# Antibody Fv variants against phosphoribosyl-AMP cyclohydrolase

The target is a bacterial phosphoribosyl-AMP cyclohydrolase: MTTDPIEPKCREQGSEFLPKFDSNGLLSAVVTHAETAEVLMVAFMDREALDATIASGEAHFHSRSRGRLWKKGESSGHVLKVAEIGVDCDQDALVLRCHPQGPTCHTGAASCFYRRLEDGSLHRV

Starting Fv, numbered sequentially along each chain: VH: EVQLVQSGAEVKKPGASVKVSCKASGYTFTDYYMHWVRQAPGQGLEWIGYIVPQVGPTTYRRKFQGRVTMTADTSTSTVYMELSSLRSEDTAVYYCARFELDQDDVGYLDYWGQGTLVTVSS VL: DVQVTQSPSSLSASVGDRVTITCRSSQSALSSVGVDLLSWYLHKPGKAPQLLIYEASIRASGVPDRFSGSGSGTDFTLTISSLQPEDFATYYCQQNKGGRFTFGQGTKVEIK

In silico complex, binder last:
């Protein structure tokens, strides 16, 4: 992967939105509940997903399994309406503060983090 | 083997309510949504709505809003659909159907119950 | 909102005939991941509906290969290459993009 030509200080200290994608063209997106701050899911965005999210106000991601854009809620109706986009210091990760329109997880759970690791095993919360 | 077994036929008078059950087996009940679809005599299939058993949210087609209530009992792996203020046009076979949904929000109805005939007559 | 229209509403056919049923959706069923959210069902009186095709073209488990689905976006086709006695039934297409579940009006396939 070629070196990013933008100086780190420009991303860290400036006001310009300069998202930094990794060598696979992706950045991390953490989805939180806009009112409770609960972490709902973690996914990845490429440029297309980010642009679609900004344009529509509804969360889009990059499906690593299918290698394509996917919009959360297309067949379920459980879209994630974006209230705020937080950007980390070097702009290589985002927090999407969302109003979920139903369960966020495809399993029907409110959050994809419905299990905890305890003593080497997973337990449902 | 996935099975959805519904309660038996019902005969009701106009203005009454009916509660149809759908008992699931052969899979993890709380990991799937359950839909209800009906077919009136001589008519096609009509979607009513669904329930998410794990967390309880429901979505109903607008024409049924206010008359339909869906509930789930996770201890018995059973979904219920109650339709109130019955009219003769509510005479139909009512089906439950499981909704398969993957991580990319691609979903379809894969298994159906045998149907429950509800007859509304005076 | 979304309207799903099948053609024809009914047809008469003999065993061995090739049968083609069309489905038109007023809004595209194509999802962002490149998958059409369009299914086909077989329904006989007194029986549960049976899933035949999902994602426009994928046969469900146990469905014979004489059934095939094609099309994308707004126009879809179910084809039965050689009609069998057990295939006389009503067929429905269904679109569920956007969380709205819409069935076509059905196509009844009858013995000629």
């Amino acid at each position: 992967m070629t070196t990013d030509p933008i100086e780190p200080k420009c991303r860290e200290q400036g006001s310009e939105f300069l998202p930094k994608f990794d060598s696979n063209g992706l950045l991390s997106a953490v989805v939180t509940h806009a009112e409770t701050a609960e972490v709902l899911m973690v996914a990845f965005m490429d440029r297309e997903a980010l642009d679609a999210t900004i344009a529509s106000g509804e969360a889009h991601f990059h499906s690593r399994s299918r290698g394509r854009l996917w919009k959360k809620g297309e067949s379920s109706g459980h879209v994630l309406k974006v209230a705020e986009i937080g950007v980390d210091c070097d702009q290589d990760a985002l927090v999407l503060r969302c109003h979920p329109q139903g369960p966020t997880c495809h399993t029907g759970a409110a959050s994809c983090f419905y299990r905890r690791l305890e003593d080497g095993s997973l337990h449902r919360v | 083997e996935v099975q959805l077994v519904q309660s038996g036929a019902e005969v009701k008078k106009p203005g009454a309510s009916v509660k149809v059950s759908c008992k699931a087996s052969g899979y993890t009940f709380t990991d799937y949504y359950m839909h209800w679809v009906r077919q009136a005599p001589g008519q096609g299939l009509e979607w009513i709505g669904y329930i998410v058993p794990q967390v309880g949210p429901t979505t109903y087609r607008r024409k049924f809003q206010g008359r339909v209530t869906m509930t789930a009992d996770t201890s018995t792996s059973t979904v219920y659909m109650e339709l109130s203020s019955l009219r003769s046009e509510d005479t139909a076979v009512y089906y439950c159907a499981r909704f398969e949904l993957d991580q990319d929000d691609v979903g379809y109805l894969d298994y159906w119950g045998q149907g429950t005939l509800v007859t509304v007559s005076s | 909102d979304v309207q799903v229209t099948q053609s024809p509403s009914s047809l008469s056919a003999s065993v061995g005939d090739r049968v083609t049923i069309t489905c038109r959706s007023s809004q595209s069923a194509l999802s962002s991941v490149g998958v059409d959210l369009l299914s086909w069902y077989l329904h006989k009186p007194g029986k549960a509906p049976q899933l035949l095709i999902y994602e426009a073209s994928i046969r469900a488990s146990g469905v014979p290969d004489r059934f095939s689905g094609s099309g994308s976006g707004t126009d879809f086709t179910l084809t039965i290459s050689s009609l069998q006695p057990e295939d006389f039934a009503t067929y429905y297409c269904q679109q569920n993009k956007g969380g709205r579940f819409t069935f076509g009006q059905g196509t009844k396939v009858e013995i000629k």

All structures and effects on binding here are computed predictions, not measurements.

## 1. Heavy D105F + light G34H + light L37V

Predicted binding with heavy D105F + light G34H + light L37V worsens. In the starting design, heavy D105 forms a salt bridge with target K72 and hydrogen bonds with target G73, S75 and S76. Light L37 rests on target S75, and light G34 grazes target R68. The mutant cannot be placed reliably on the target. Losing the aspartate's polar network is a plausible cause, though the edits are not separated.

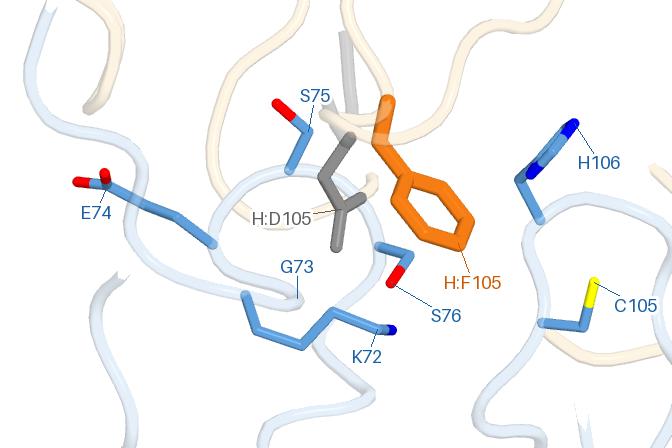
Heavy D105F near target K72 to S76, with the old side chain gray, the new one orange and target residues blue. Here and below, any dashes link polar atoms that lie close in one sampled model; a bond that most other predictions lack is treated as absent in the text.

## 2. Heavy Q54Y + light E55N + light G98Q

The binder bearing heavy Q54Y + light E55N + light G98Q is predicted to stick less well than the running best, still the starting design. Beforehand, heavy Q54 lies against target G108 and A109, light E55 skims target R66, and light G98 shares a backbone hydrogen bond with target E74. The mutant has no dependable modelled pose, so contacts cannot single out a cause.

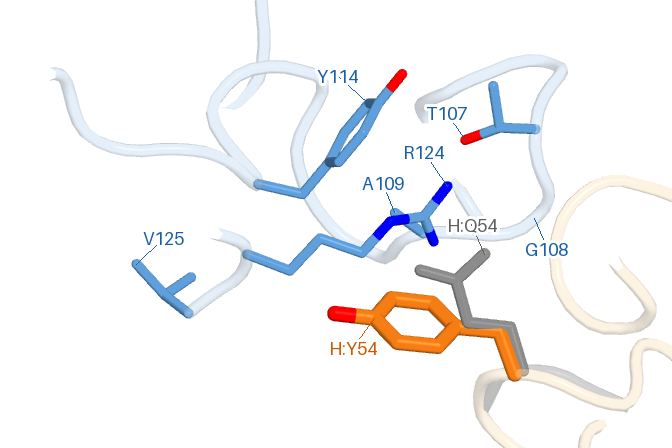
Heavy Q54Y near target T107, G108 and A109.

## 3. Light G99D

Following light G99D, this binder is expected to bind less tightly. The CDR-L3 glycine only brushes target E74 to G77, and with aspartate the binding position becomes uncertain. There may be little room for a side chain here, and an acid could also repel target E74.

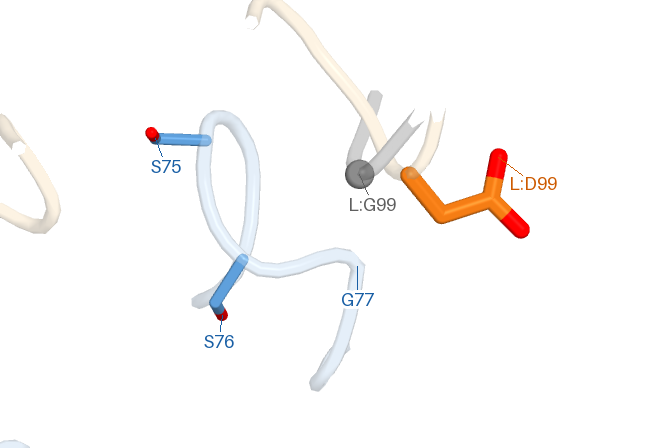
Light G99D near target S75, S76 and G77.

## 4. Heavy P57F

Heavy P57F is expected to improve binding, and it enters the running best. The CDR-H2 proline hardly reaches target P103, whereas phenylalanine lies across target Q101, G102 and P103. Heavy Y33 also gains contact with target G108. A glycine-proline stretch probably offers an exposed surface that suits a flat ring.

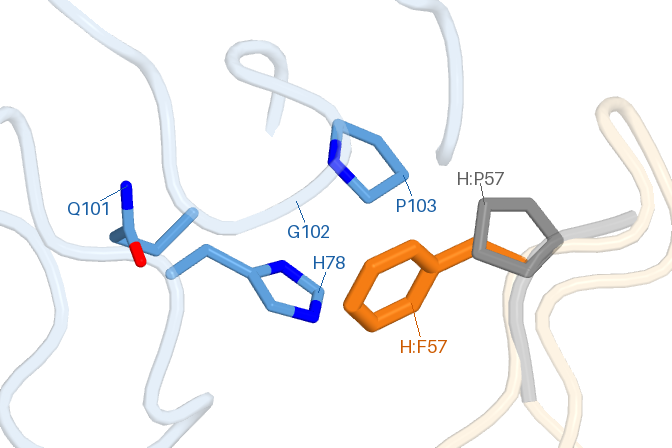
Heavy P57F near target H78 and Q101 to P103.

## 5. Light S32T

Modelled binding with light S32T improves, and the edit is kept. This CDR-L1 residue retains its hydrogen bonds to target E74 and its packing on L69, trading bonds to the target L69 and K71 backbone for contact with W70. Heavy D104 and D105 also settle against target W70, and heavy V55 against target A109. Threonine's extra methyl seems to add useful packing while preserving the hydroxyl.

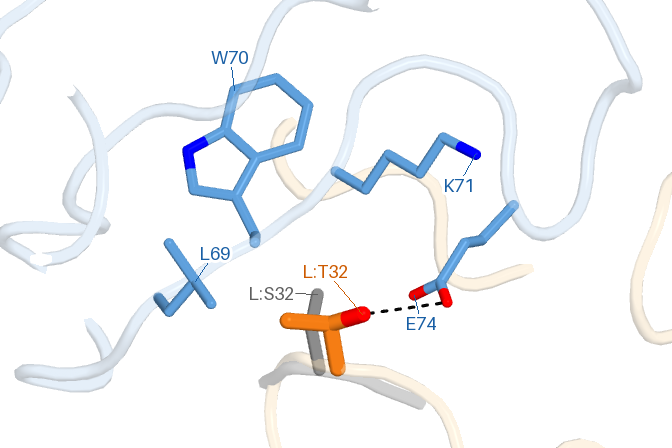
Light S32T near target L69, W70, K71 and E74.

## 6. Light N96S

The binder bearing light N96S is predicted to hold the target less well than the running best. Asparagine hydrogen bonds to target S75, while serine makes only glancing contact, probably because it is too short. Packing shifts elsewhere too, with heavy L101 leaving target S76 and heavy D104 leaving target W70.

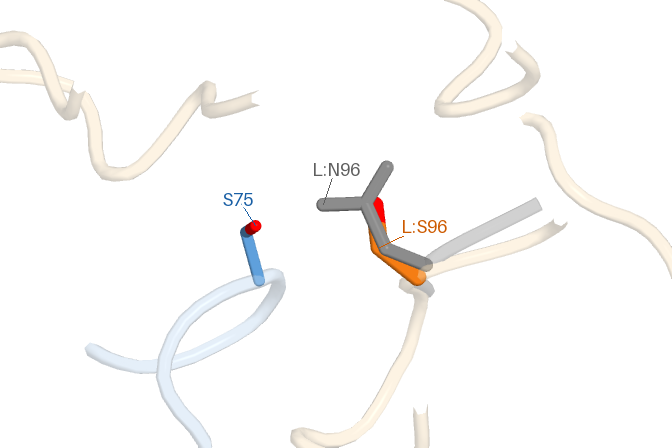
Light N96S beside target S75.

## 7. Heavy Q54N

Following heavy Q54N, this binder is expected to bind about as tightly as the running best, which keeps glutamine. The shorter amide still sits against target G108 and A109 but loses the hydrogen bond to the target T107 backbone. That bond appears to contribute little.

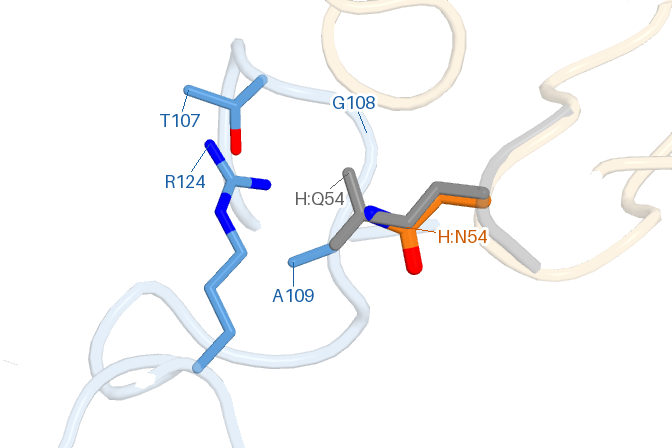
Heavy Q54N near target T107, G108 and A109.

## 8. Heavy F57P

Heavy F57P is expected to weaken binding, so phenylalanine stays. Proline still meets target P103 but leaves Q101 and G102 uncovered. The reversal supports the idea that the ring's broader footprint matters.

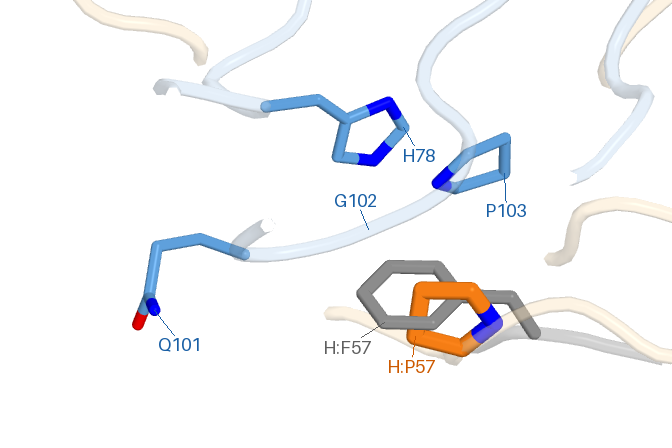
Heavy F57P near target Q101, G102 and P103.

## 9. Heavy F99L + light G99A

Computed binding with heavy F99L + light G99A worsens. Heavy F99 lightly touches target S75, whereas leucine has no consistent target contact. Light A99 gains a backbone hydrogen bond with target S75, which glycine only brushes, but heavy L101 loses its packing on target S76. Either edit could be unsettling the fit around these serines.

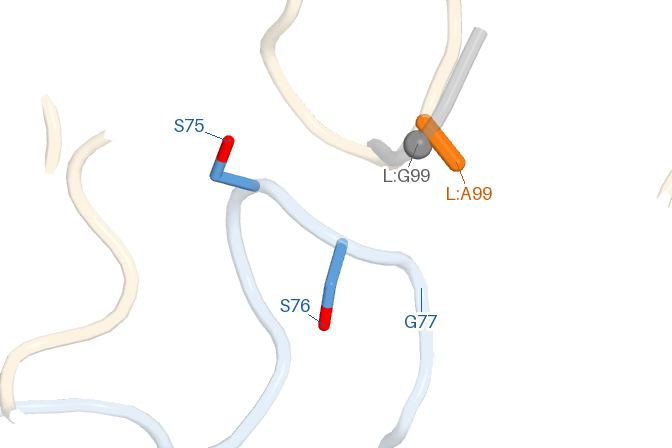
Light G99A near target S75, S76 and G77.

## 10. Heavy D105Q + heavy V106E

The binder bearing heavy D105Q + heavy V106E is predicted to stick less well than the running best. Glutamine stays against target W70 but loses the aspartate's salt bridge to target K72 and its hydrogen bonds along G73 to S76. Heavy E106 pairs with target R66, which valine only grazes, while heavy D102 loses its own bridge to that arginine. Heavy D104 picks up target K72. The rearranged charge pairs apparently cannot replace the original network, though neither edit is tested alone.

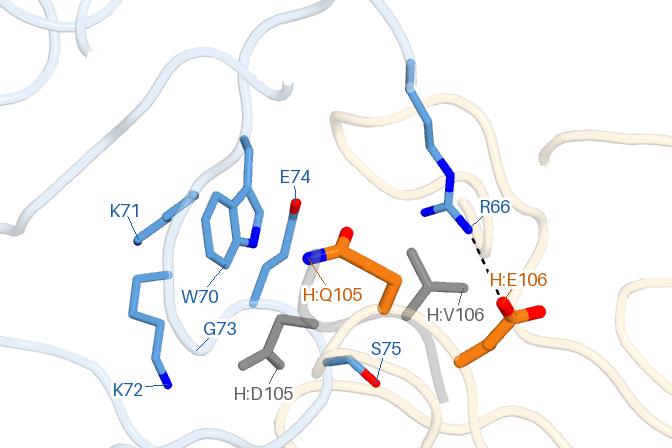
Heavy D105Q + heavy V106E near target R66 and W70 to S75.

## 11. Light G99A

Following light G99A alone, this binder is expected to bind less tightly. Alanine replaces glycine's faint contacts with a backbone hydrogen bond to target E74, and light K97 gains packing there, while heavy V55 leaves target A109. These contacts do not readily explain the decline. The loop may need glycine's backbone freedom.

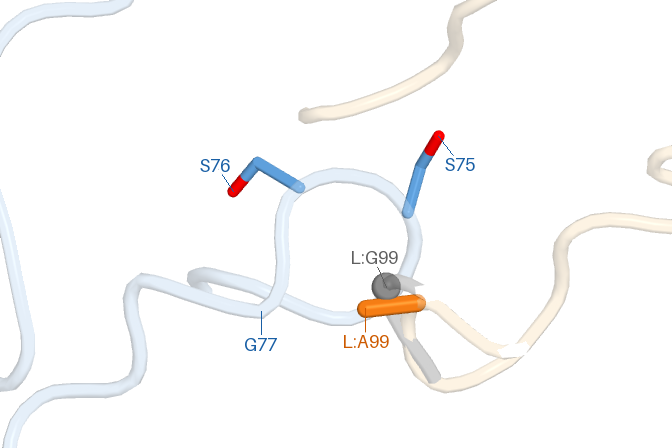
Light G99A beside target S75 to G77.

## 12. Light L37I

Light L37I is expected to weaken binding. Both side chains rest on target S75, but light T32 and heavy D105 lose their packing against target W70. Isoleucine branches closer to the backbone, which may nudge its neighbours out of place.

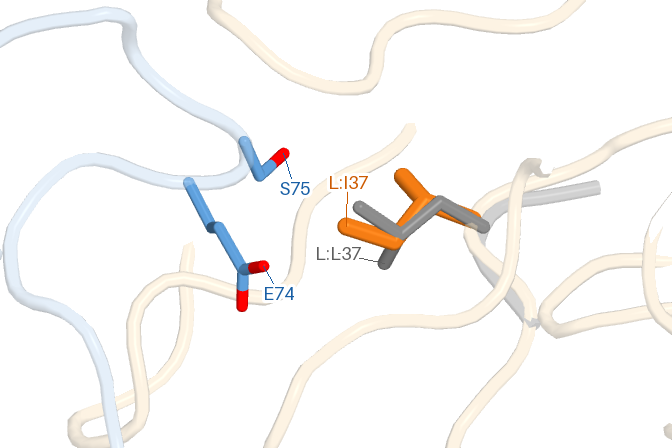
Light L37I near target E74 and S75.

## 13. Heavy V106N

Predicted binding with heavy V106N worsens. Either residue makes only marginal contact with target R66 and S75. Nearby, heavy D104 loses its hydrogen bond to target S63 and exchanges packing on target W70 for a hydrogen bond. The effect may therefore be indirect, through the shape of CDR-H3.

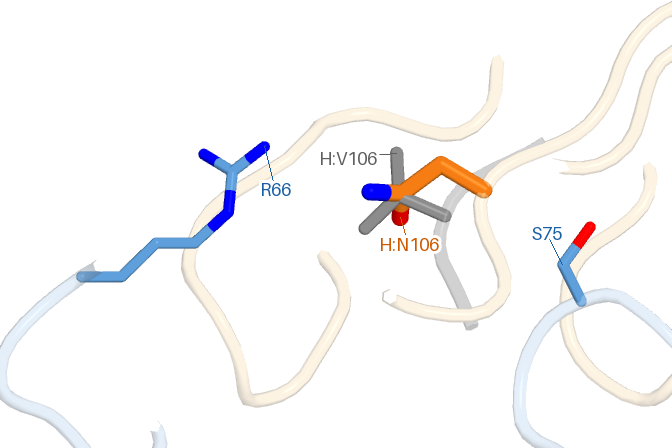
Heavy V106N near target R66 and S75.

## 14. Light S31A + light E55F

The binder bearing light S31A + light E55F is predicted to stick better than the running best, and replaces it. Before and after, light position 31 only skims target E74, and light position 55 target R66. Heavy D105 gains packing on target K72. Both edits make the interface rim less polar, but the contacts neither explain the gain clearly nor assign it to one edit.

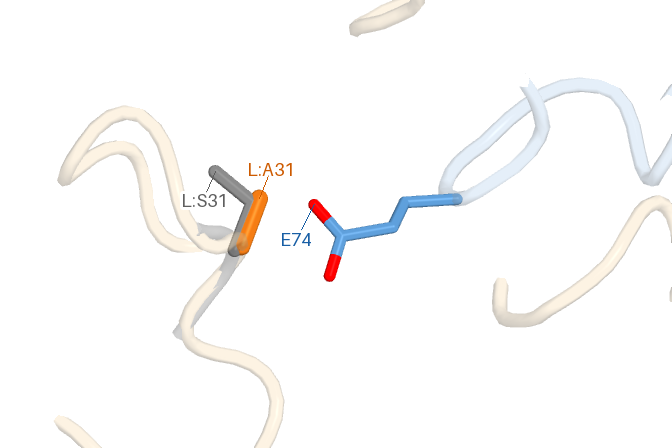
Light S31A beside target E74.

## 15. Light G99Q

Following light G99Q, this binder is expected to bind far less tightly. Glutamine keeps the backbone hydrogen bond that glycine now makes with target S75, adds one to the target S76 backbone, and presses against S76 and G77. However, heavy L101 loses packing on target S76, as does heavy D105 on target K72. Aspartate, alanine and glutamine all fare worse here, suggesting a need for glycine's size or flexibility that added contacts cannot offset.

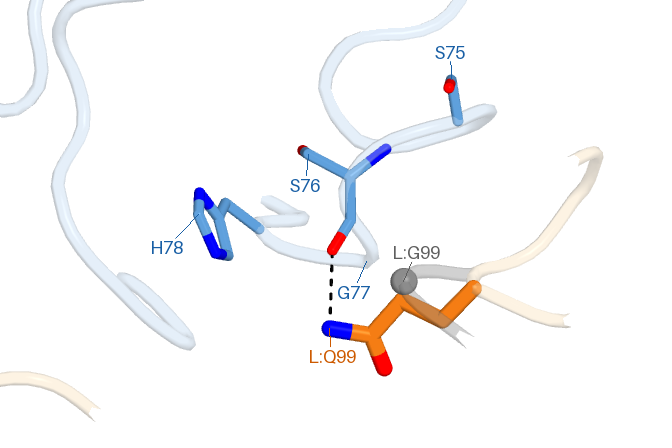
Light G99Q near target S75 to H78.

## 16. Heavy L101I + light K97N + light G98Y

Heavy L101I + light K97N + light G98Y is expected to improve binding, and this mutant becomes the running best. Light Y98 keeps glycine's backbone bond with target E74, hydrogen bonds to target K71, and spreads over K71, G73, E74 and V79. Heavy I101 adds target S75 to leucine's contacts with S76 and H106, while light position 97 remains peripheral. Light N96 engages target S75 more closely, although heavy Y33 loses its hydrogen bond to target H78. Tyrosine makes the most visible change, but the credit belongs to the combination.

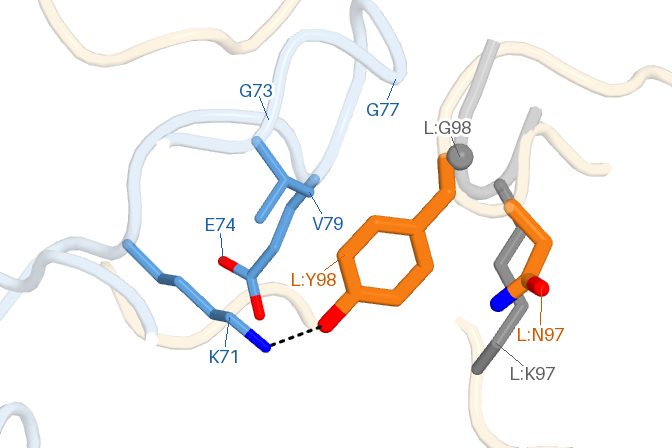
Light G98Y + light K97N near target K71, G73, E74 and V79.

## 17. Light T32V + light N97L + light Y98D

Modelled binding with light T32V + light N97L + light Y98D worsens. Light V32 lacks the hydroxyl that bonds to target E74, and light position 97 still scarcely meets the target. Light D98 keeps only the backbone bond with target E74, giving up the ring's packing and the bond to target K71. Heavy F99 and I101 also slip off target S75. Lost contacts and a new acid beside target E74 could each contribute.

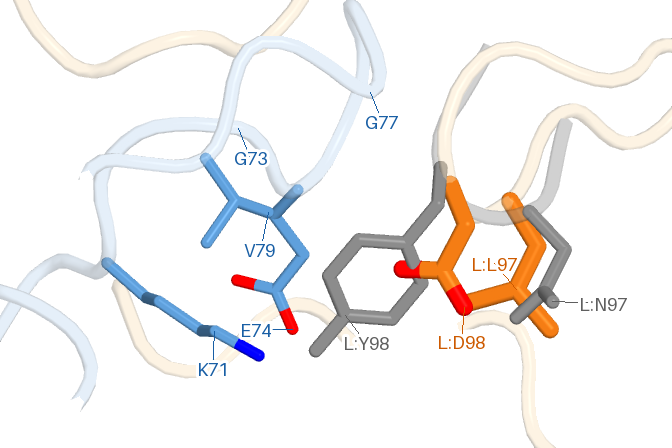
Light Y98D + light N97L near target K71, G73, E74 and V79.

## The best design

Mutant 16 is the best overall, with a confidently modelled interface and far better predicted binding than the start. It carries heavy P57F + L101I and light S31A + S32T + E55F + K97N + G98Y.

Its sequence: VH: EVQLVQSGAEVKKPGASVKVSCKASGYTFTDYYMHWVRQAPGQGLEWIGYIVPQVGFTTYRRKFQGRVTMTADTSTSTVYMELSSLRSEDTAVYYCARFEIDQDDVGYLDYWGQGTLVTVSS VL: DVQVTQSPSSLSASVGDRVTITCRSSQSALATVGVDLLSWYLHKPGKAPQLLIYFASIRASGVPDRFSGSGSGTDFTLTISSLQPEDFATYYCQQNNYGRFTFGQGTKVEIK

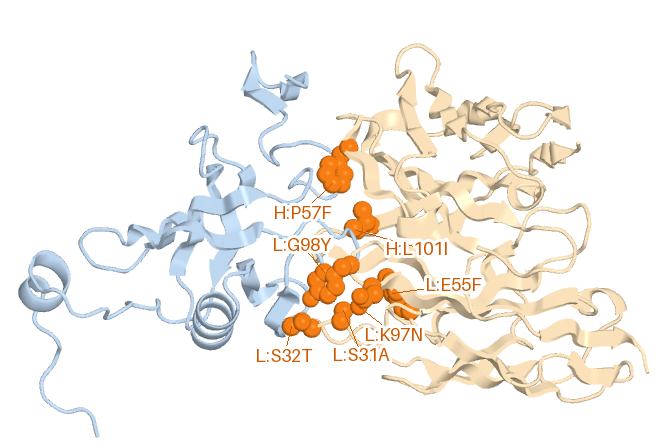
The whole final complex, with the target pale blue, the binder pale orange and side chains that differ from the start as orange spheres.

## What this target wants from a binder

The predictions favor a close polar fit around target K71 to S76. Aspartate at heavy 105 pairs with target K72 and bonds along the loop's backbone, while asparagine at light 96 reaches target S75. Acids at heavy 102 and 104 meet target R66, and heavy D31 meets target R124, though these positions are never varied.

Around this core, they favor added packing: phenylalanine at heavy 57 over target Q101 to P103, and threonine at light 32 against target L69 and W70 with its hydroxyl on E74. Light Y98 and N97 with heavy I101 are favored as a set, as is light A31 with F55. Heavy 54 accepts either glutamine or asparagine.

The predictions argue against replacing glycine at light 99, shortening light N96 to serine, swapping light L37 for isoleucine, or putting asparagine at heavy 106. Combinations that remove heavy D105 also lose ground. Extra contacts at one position are a poor guide unless the neighbouring residues keep their fit.